# Tuning an antibody against a Luteimonas acetyltransferase

The target is a GNAT superfamily N-acetyltransferase from an unclassified Luteimonas: MPALEIVPLQWVIEDAGVLIGGLSAELYLGWLSIHVLWVDEAVRHRGFGTRLLRHAEDAARAQGAHAAFLDTFDWQALAFYRRHGYACFGTLDDFPPGHTRHFLRKSLVAVDAPP

The starting binder is an antibody Fv: VH: QVQLQESGPGLVAPSQSLSITCTVSGFSLTNYIVNWVRQPPGKGLEWLGMIFVDGAPAYNSALKSRLSISKDNSKSQVFLKMNSLHTDDTARYYCARDYYLSMNYWGQGTTLTVSS VL: DIVLTQSPASLSASVGETVTITCRASGNIFDSLAWYQQKQGKSPQLLVYSANKLADGVPSRFSGSGSGTQYSLKINSLQPEDFGSYYCQHSGDDSVTFGGGTKLEIK

Folding the sequences together gives this model.
């Protein structure tokens, strides 16, 4: 069993002392596990999510992570993560009933050479 | 070295369908999003759609009902299909690789003429 | 959806001049803007991404700037090879938009 070391990562964005977004994640076993990426509805789709995500990926890469993963619900940010190169590798249907929970992953050390 | 190359039929009659293939090399379609962009003669660039690394597509909303984008990762090919062609679909069609929400490598494009 | 308005639509300039092309977004795009050069008969080439980051191999006489809804591409000391068309581009999560273009012609 590899040595288990968990490194928590957190960033927030504030406007006039009010939280308008944040990212919570962990590094372990060579992976970035993204738990929460949240941006206030009033400023959503204005690039704050992109800045938080890129910063988390860069920090993870600098600490030796080779990949990232997360899950998201079909009503949340599936298109956003896909836009940033995340690939769906699994789903849970009816979680909750009538909805789908998606599991996504991305290589942080992307290689340009084809097989 | 990263390369993209489009191939298509050249000339198509109105109401028919277009199929164009983008063949890529120097990178894996499992790691990069590919965009489709067209340019009518003497006019600007128009984004048609893209295919995400997991194979889900996104389309220009004005053209969505006529477009289909898919890929075959093992063949390093991305496919564009457009139905119900009009003469104003006459354009040069490009595929381009995504990079930081931009497009850093482009194919040389293939010309489609829709003529009655 | 974001709409990008480029100005001017066309521009005449001489070799050695400095020119500025602008791109206005219909809403804040938080530096998610790229600039492309297209020479006649050729594919577009990326010049600038993320508003102000120069793509590999692009001469330093090109620079991007701006924030919010207002962005610019500046070309210092124009060279003969700089004449052609220029486009700005923004990407949302599942959409991409180009500006209408600016044709830069030799005076």
């Amino acid at each position: 069993m590899p040595a288990l070391e968990i490194v928590p990562l957190q960033w927030v964005i504030e406007d006039a002392g009010v939280l308008i977004g944040g990212l919570s994640a962990e590094l372990y076993l060579g992976w970035l596990s993204i738990h929460v990426l949240w941006v206030d509805e009033a400023v959503r789709h204005r690039g704050f999510g992109t800045r938080l995500l890129r910063h988390a990926e860069d920090a993870a890469r600098a600490q030796g992570a080779h990949a990232a993963f997360l899950d998201t619900f079909d009503w949340q940010a599936l298109a956003f993560y896909r836009r940033h190169g995340y690939a769906c590798f699994g789903t849970l249907d009816d979680f909750p009933p009538g909805h789908t929970r998606h599991f996504l992953r991305k290589s942080l050390v992307a290689v340009d050479a084809p097989p | 070295q990263v390369q993209l190359q489009e191939s298509g039929p050249g000339l198509v009659a109105p109401s028919q369908s277009l199929s164009i293939t983008c063949t890529v090399s120097g990178f894996s379609l499992t790691n990069y999003i590919v965009n489709w962009v067209r340019q009518p003669p003497g006019k600007g660039l128009e984004w048609l759609g893209m295919i995400f690394v997991d194979g889900a597509p996104a389309y220009n909303s004005a053209l969505k009902s006529r477009l289909s984008i898919s890929k075959d990762n093992s063949k390093s090919q991305v496919f564009l299909k457009m139905n119900s062609l009009h003469t104003d679909d006459t354009a040069r069609y490009y595929c381009a690789r995504d990079y930081y929400l931009s497009m850093n490598y482009w194919g040389q494009g293939t010309t489609l003429t829709v003529s009655s | 959806d974001i709409v990008l308005t480029q100005s001017p639509a066309s521009l005449s300039a001489s070799v050695g001049e400095t020119v500025t092309i602008t791109c206005r977004a219909s809403g804040n795009i938080f530096d998610s803007l790229a600039w492309y050069q297209q020479k006649q008969g050729k594919s577009p080439q990326l010049l600038v991404y993320s508003a102000n980051k120069l793509a590999d191999g692009v001469p330093s006489r090109f620079s991007g700037s701006g924030s919010g809804t207002q962005y610019s591409l500046k070309i210092n000391s124009l060279q003969p090879e700089d004449f052609g068309s220029y486009y700005c581009q923004h990407s949302g999560d599942d959409s991409v938009t180009f500006g209408g273009g600016t044709k830069l012609e030799i005076k």

Numbering runs sequentially along each chain, not by an antibody scheme. Binder residues are marked heavy or light. All structures and binding effects here are computed rather than measured, and may be mistaken.

The site centers on a target helix carrying A79, F80, R82, R83 and H84, and continues through G85 to the strand residues A87 and C88. Around it lie the target's H45 to F48 stretch, R54, and the tail from D112 to P115. Each mutant is built on the best design so far and compared with it.

## 1. Heavy I33→V/F52→R

Heavy I33, in CDR-H1, rests against target R83, while heavy F52, in CDR-H2, lies against both R82 and R83. The pair of substitutions is expected to weaken the complex greatly, so the starting design stays.

The mutant cannot be placed reliably on the target. A new arginine beside the target's arginines may be repelled, and the shorter valine may leave a gap, but their effects are not separated here.

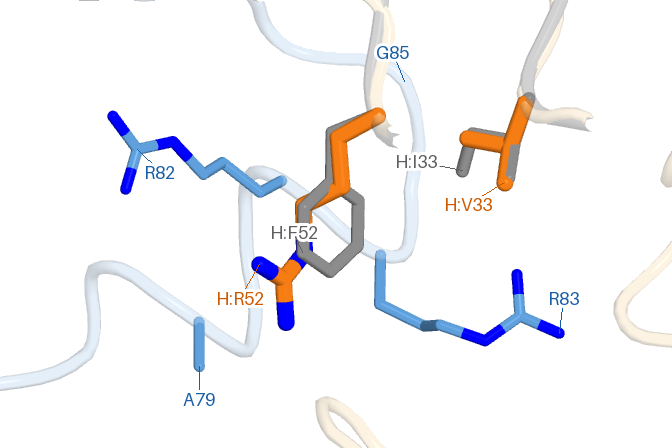
Heavy I33→V/F52→R laid onto the earlier pose, with old side chains gray, new ones orange, and target A79, R82, R83 and G85 blue. Dashes in these pictures mark polar contacts in a single prediction; the discussion ignores those that don't recur across predictions.

## 2. Light S91→G

Light S91, in CDR-L3, hydrogen-bonds to target R83. When introduced into this binder, S91→G is predicted to impair binding, and it is dropped.

Glycine only grazes R83. Losing the serine hydroxyl probably costs more than is recovered by a new contact between heavy Y99 and target P115.

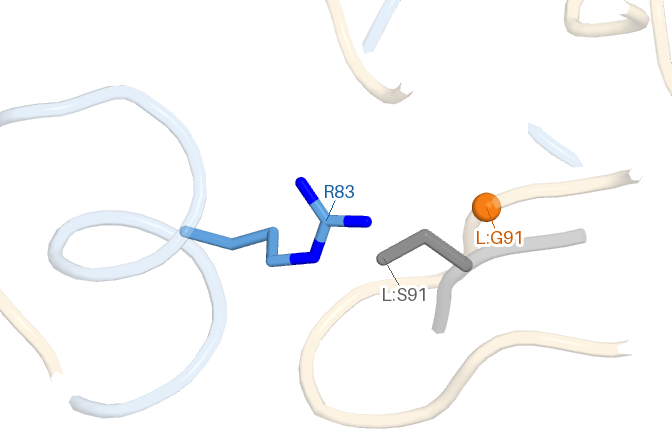
Light S91→G beside target R83.

## 3. Light S91→I/D93→Q

This mutant replaces light S91, the hydrogen-bond partner of target R83, along with light D93, which sits against target A79 and F80. It is predicted to perform far worse than the best design so far and is set aside.

No dependable binding geometry emerges. Isoleucine has no hydroxyl and may crowd R83, although the glutamine could also contribute.

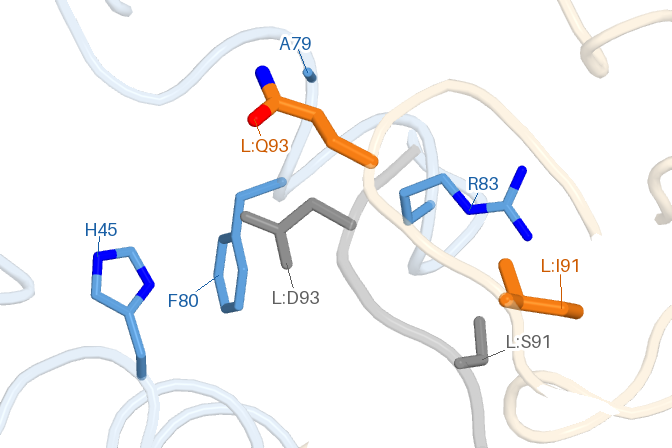
Light S91→I/D93→Q with target H45, A79, F80 and R83.

## 4. Heavy R97→Y/light D93→E

Heavy R97, in CDR-H3, forms a salt bridge with target D112, and light D93 touches target A79 and F80. Together, the substitutions are expected to weaken the complex, and neither is kept.

Light E93 retains the old contacts, but heavy Y97 finds no lasting partner. Heavy Y32 picks up target A110, while heavy A56 leaves target R82. The lost salt bridge is a plausible cause, though this mutant does not isolate it.

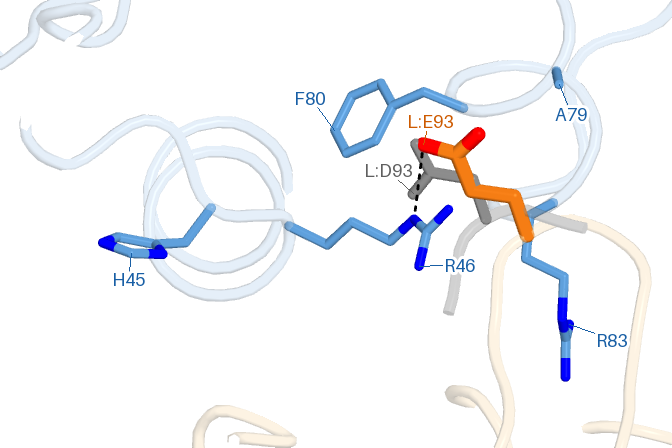
Light D93→E with target H45, R46, A79, F80 and R83.

## 5. Heavy N31→Q/D98→E

Heavy N31, in CDR-H1, just brushes target V111, and heavy D98, in CDR-H3, makes a salt bridge with target R83. Lengthening both side chains impairs predicted binding, so the starting design stands.

Heavy Q31 settles against V111 and heavy E98 keeps the bridge. The contacts do not explain the decline.

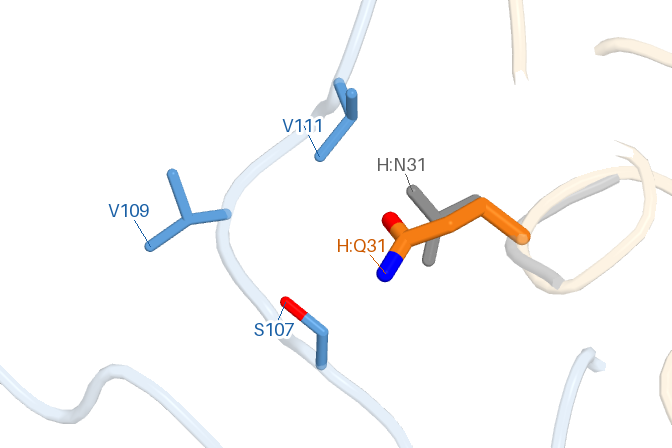
Heavy N31→Q with target S107, V109 and V111.

## 6. Heavy Y100→D

Heavy Y100, in CDR-H3, leans against target R54. Against the target, the Y100→D mutant is predicted to perform better than the best design so far, and it takes over that role.

The aspartate forms a salt bridge with R54, and heavy Y99 gains a contact with target P115. Charge pairing is the likely benefit: a carboxylate complements arginine's positive charge and can accept its hydrogen bonds.

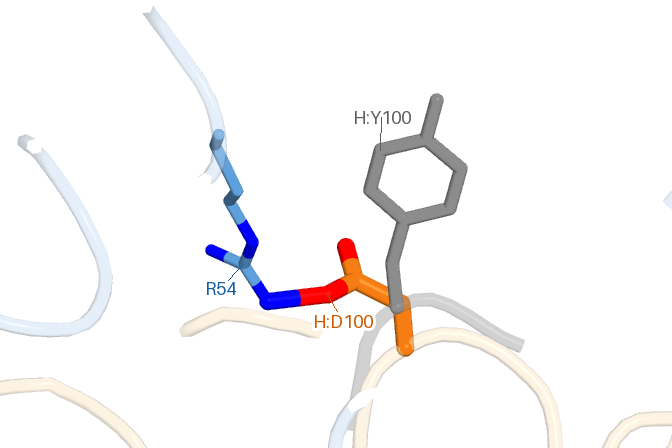
Heavy Y100→D beside target R54.

## 7. Heavy F52→L

Heavy F52 lies against target R82 and R83. On its own, F52→L is expected to weaken the complex severely, and it is discarded.

The mutant has no trustworthy placement from which to read contacts. Leucine is still hydrophobic, so the position seems to need something more specific, perhaps phenylalanine's flat ring fitting against the arginines.

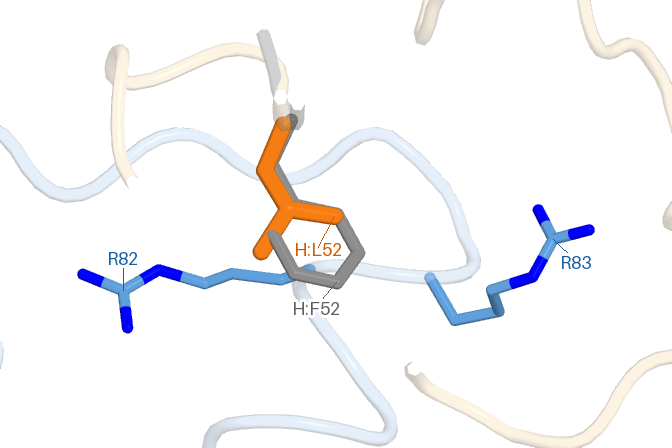
Heavy F52→L laid onto the earlier pose, with target R82 and R83.

## 8. Heavy Y32→S/L101→M

Heavy Y32, in CDR-H1, touches target D112, and heavy L101, in CDR-H3, rests on target R83. When introduced into this binder, the pair improves predicted binding. Both substitutions join heavy Y100→D in the best design so far.

Heavy M101 reaches target H84 as well as R83, while heavy S32 has no persistent contact. Heavy R97 gains a hydrogen bond to the backbone of target P114. Meanwhile, heavy F27 loses its packing against target D112, and light F30 loses target H45. Flexible methionine may fit the helix better, and the small serine may let the target's tail resettle, but neither can be credited alone.

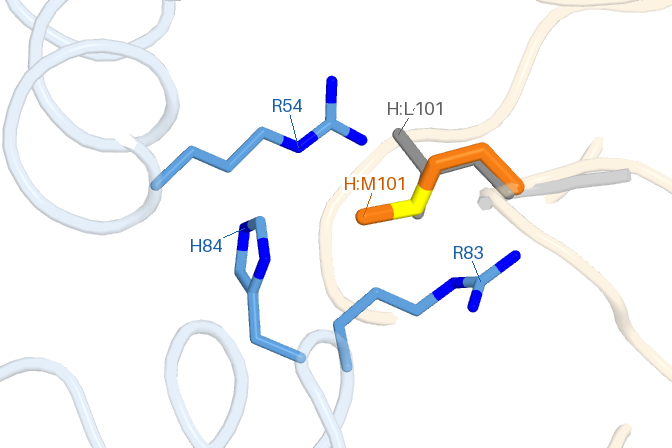
Heavy L101→M with target R54, R83 and H84.

## 9. Light F30→Y

Light F30, in CDR-L1, covers target R46, G47 and F48. The F30→Y mutant is predicted to perform on par with the best design so far and is not adopted.

Tyrosine keeps R46 and G47 and trades F48 for target H45. Either ring apparently serves about equally well here.

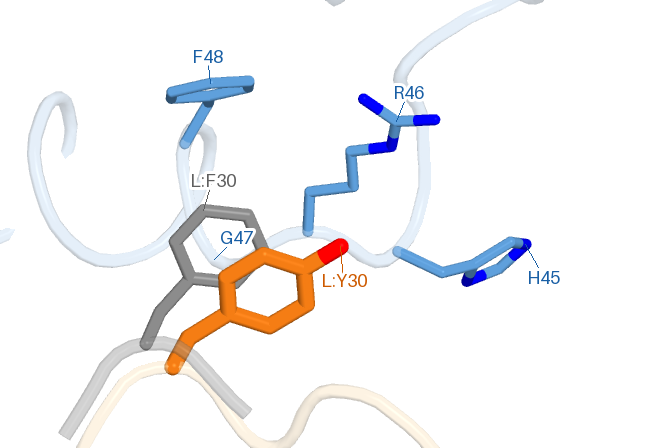
Light F30→Y with target H45, R46, G47 and F48.

## 10. Light D31→Q

Light D31, also in CDR-L1, makes no sustained contact with the target. D31→Q is expected to leave the complex essentially unchanged, so the aspartate stays.

Glutamine finds no stable partner either, which probably explains why removing the charge matters so little.

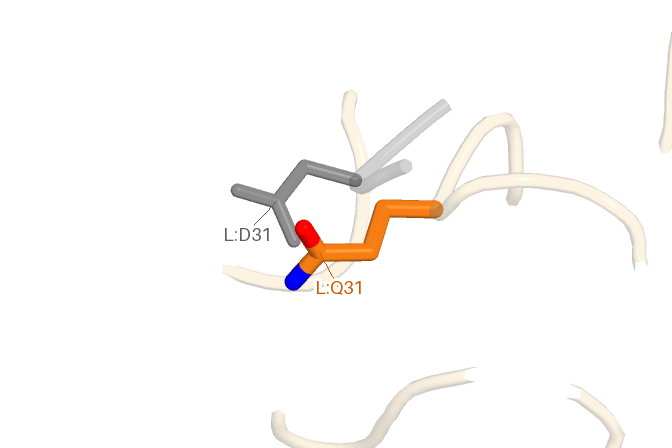
Light D31→Q, with no target residue near enough to draw.

## 11. Light F30→N/D93→A

Light F30 lies over target R46 to F48, and light D93 meets target A79 and F80. Shrinking both has no appreciable effect on predicted binding, and neither change is carried forward.

Light N30 still touches R46 and G47 and hydrogen-bonds to the R46 backbone, while light A93 retains only A79. The new bond may offset the lost packing, or both positions may simply be forgiving.

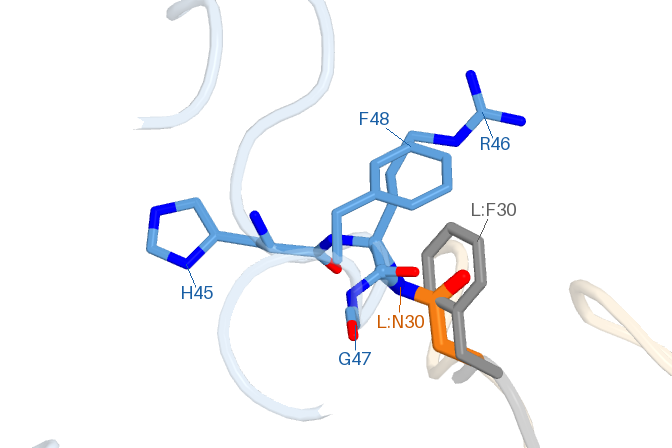
Light F30→N with target H45, R46, G47 and F48.

## 12. Light G92→D

Light G92, in CDR-L3, hydrogen-bonds to target R83 through its backbone. Against the target, the G92→D mutant is computed to roughly match the best design so far, which remains in place.

The bond survives, presumably because it needs no particular side chain. Light D93 adds a backbone hydrogen bond to R83 and light F30 swaps target G47 for H45, but heavy M101 loses target H84. These gains and losses may cancel.

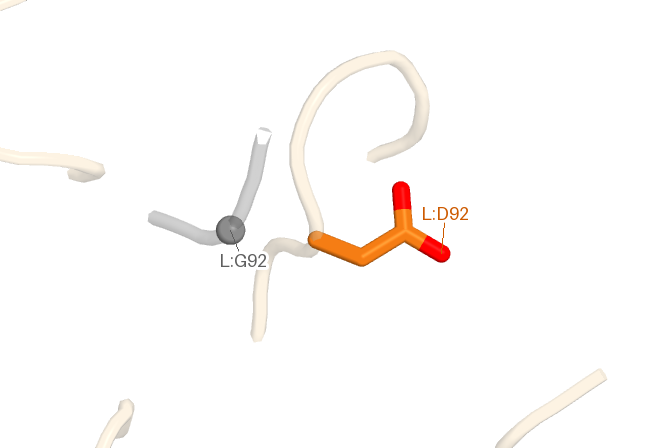
Light G92→D, with no target residue within drawing range.

## 13. Heavy D54→S

Heavy D54, in CDR-H2, forms a salt bridge with target R82, hydrogen-bonds to the backbone of target C88, and nestles against R82 and A87. D54→S is expected to weaken the complex greatly and is rejected.

The antibody shifts. Heavy S54 and A56 now touch target R83, heavy D98 pairs with target R54, and heavy V2 meets target P114. Heavy I33 and M50 come away from R83, and heavy F52 from R82. This suggests that the carboxylate helps hold the whole interface in register.

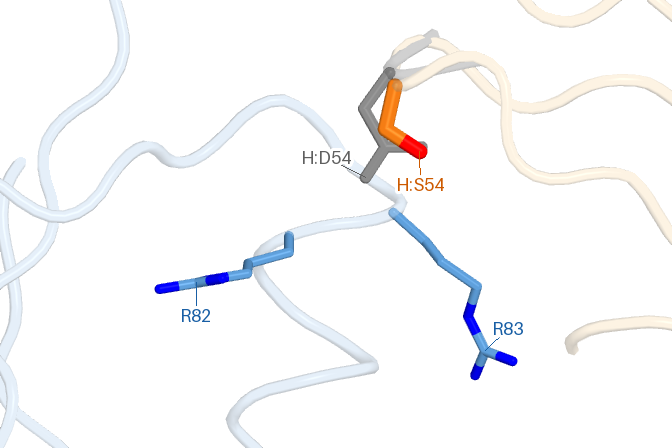
Heavy D54→S with target R82 and R83, the old binder laid onto the new pose.

## 14. Heavy G26→K/F52→W

Heavy G26, in CDR-H1, skims target D112 and A113, while heavy F52 presses against target R82 and R83. When introduced into this binder, the pair is predicted to impair binding sharply, and it is dropped.

Heavy K26 stays as peripheral as the glycine, but heavy W52 keeps only R83 and the antibody moves. Heavy I33 and M50 lose R83, heavy V53 leaves target A87 for H84 and the R83 backbone, and heavy F27 regains D112. Tryptophan may be too bulky, though a role for the lysine cannot be excluded.

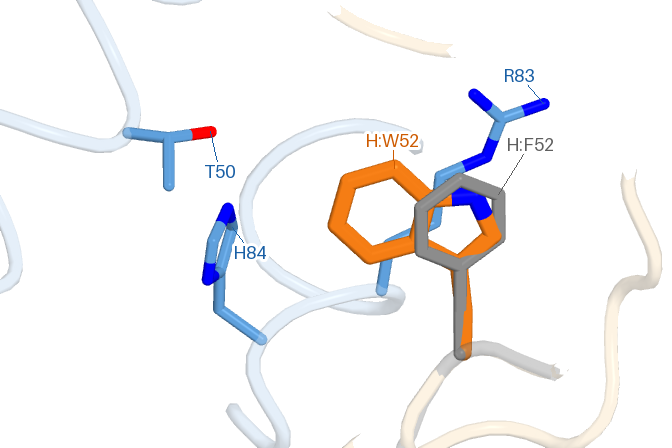
Heavy F52→W with target T50, R83 and H84, the old binder laid onto the new pose.

## 15. Heavy D54→V

Here valine replaces heavy D54, the partner of target R82, A87 and C88. The mutant is predicted to perform far worse than the best design so far, so the aspartate remains.

No convincing bound arrangement is found. Valine is close to aspartate in size and serine is polar, yet neither stands in for it. The missing carboxylate is the likeliest common cause.

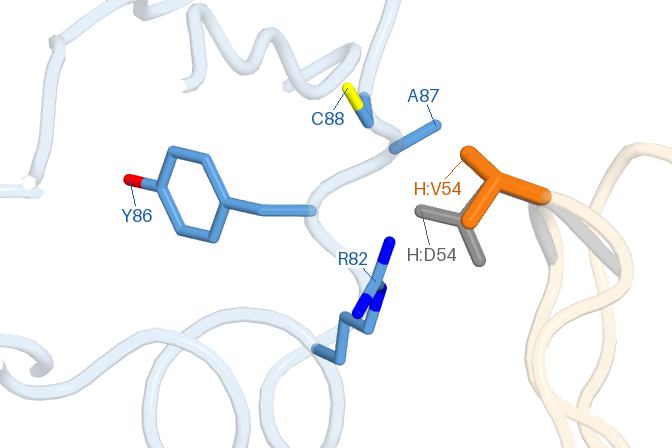
Heavy D54→V laid onto the earlier pose, with target R82, Y86, A87 and C88.

## 16. Heavy V53→K

Heavy V53, in CDR-H2, sits against target G85 and A87. V53→K is expected to leave the complex about as strong as before and is not retained.

Lysine gives up A87 but stays against G85 and hydrogen-bonds to its backbone. That looks like an even trade, and suggests more freedom here than at the neighboring heavy positions 52 and 54.

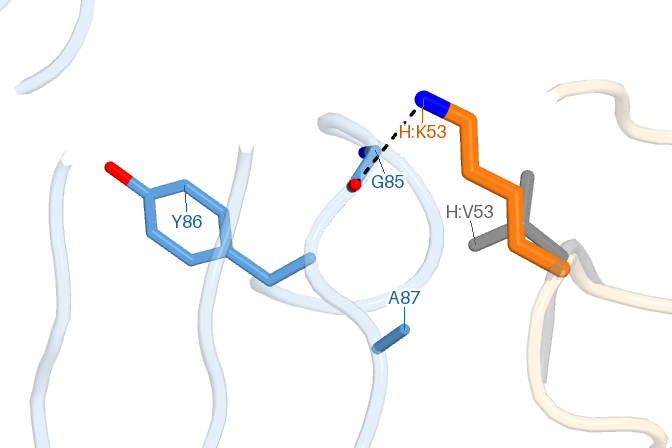
Heavy V53→K with target G85, Y86 and A87.

## 17. Heavy F52→L/light F30→Y

Heavy F52 contacts target R82 and R83, and light F30 contacts target R46 to F48. Introduced together, the substitutions severely impair predicted binding, and neither is kept.

In a displaced pose, heavy L52 holds only R82 and light Y30 only R46. Heavy A56 loses R82, heavy R97 its bond to target P114, and light D93 its contact with target A79. Leucine is the probable cause, since it alone is very damaging in mutant 7, whereas the tyrosine alone is neutral in mutant 9.

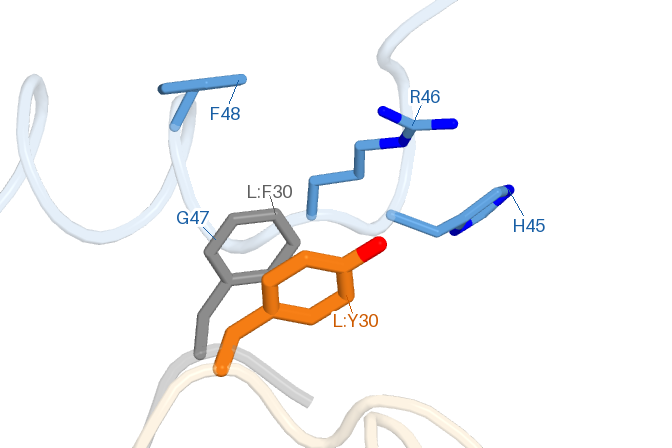
Light F30→Y with target H45, R46, G47 and F48.

## What this target wants from a binder

The best design overall carries heavy Y32→S/Y100→D/L101→M: VH: QVQLQESGPGLVAPSQSLSITCTVSGFSLTNSIVNWVRQPPGKGLEWLGMIFVDGAPAYNSALKSRLSISKDNSKSQVFLKMNSLHTDDTARYYCARDYDMSMNYWGQGTTLTVSS VL: DIVLTQSPASLSASVGETVTITCRASGNIFDSLAWYQQKQGKSPQLLVYSANKLADGVPSRFSGSGSGTQYSLKINSLQPEDFGSYYCQHSGDDSVTFGGGTKLEIK

It is predicted to bind better than the starting design, with moderate confidence in the modelled interface.

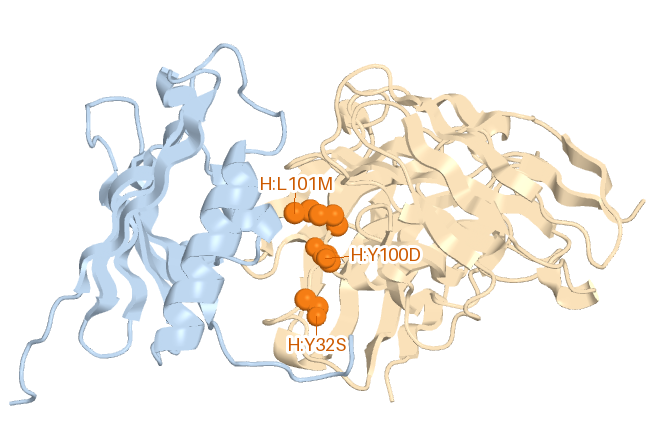
The whole final complex, with the target pale blue, the binder pale orange, and the side chains of heavy Y32→S/Y100→D/L101→M as orange spheres.

The predictions favor a binder that meets the target's arginines with aspartates: heavy D54 for target R82, heavy D98 for target R83, and heavy D100 for target R54. They also favor close packing around R83, with phenylalanine at heavy 52, hydrophobic side chains at heavy 33, 50 and 101, and hydrogen bonds from light S91 and the backbone of light 92. Methionine at heavy 101 and serine at heavy 32 are supported only as a pair.

Light 30, 31, 92 and 93 and heavy 53 each accept some change without a predicted gain. The changes to avoid are replacing heavy F52 or D54 and removing the hydroxyl of light S91. Heavy R97 and D98 also look best left alone, though that evidence comes only from double substitutions.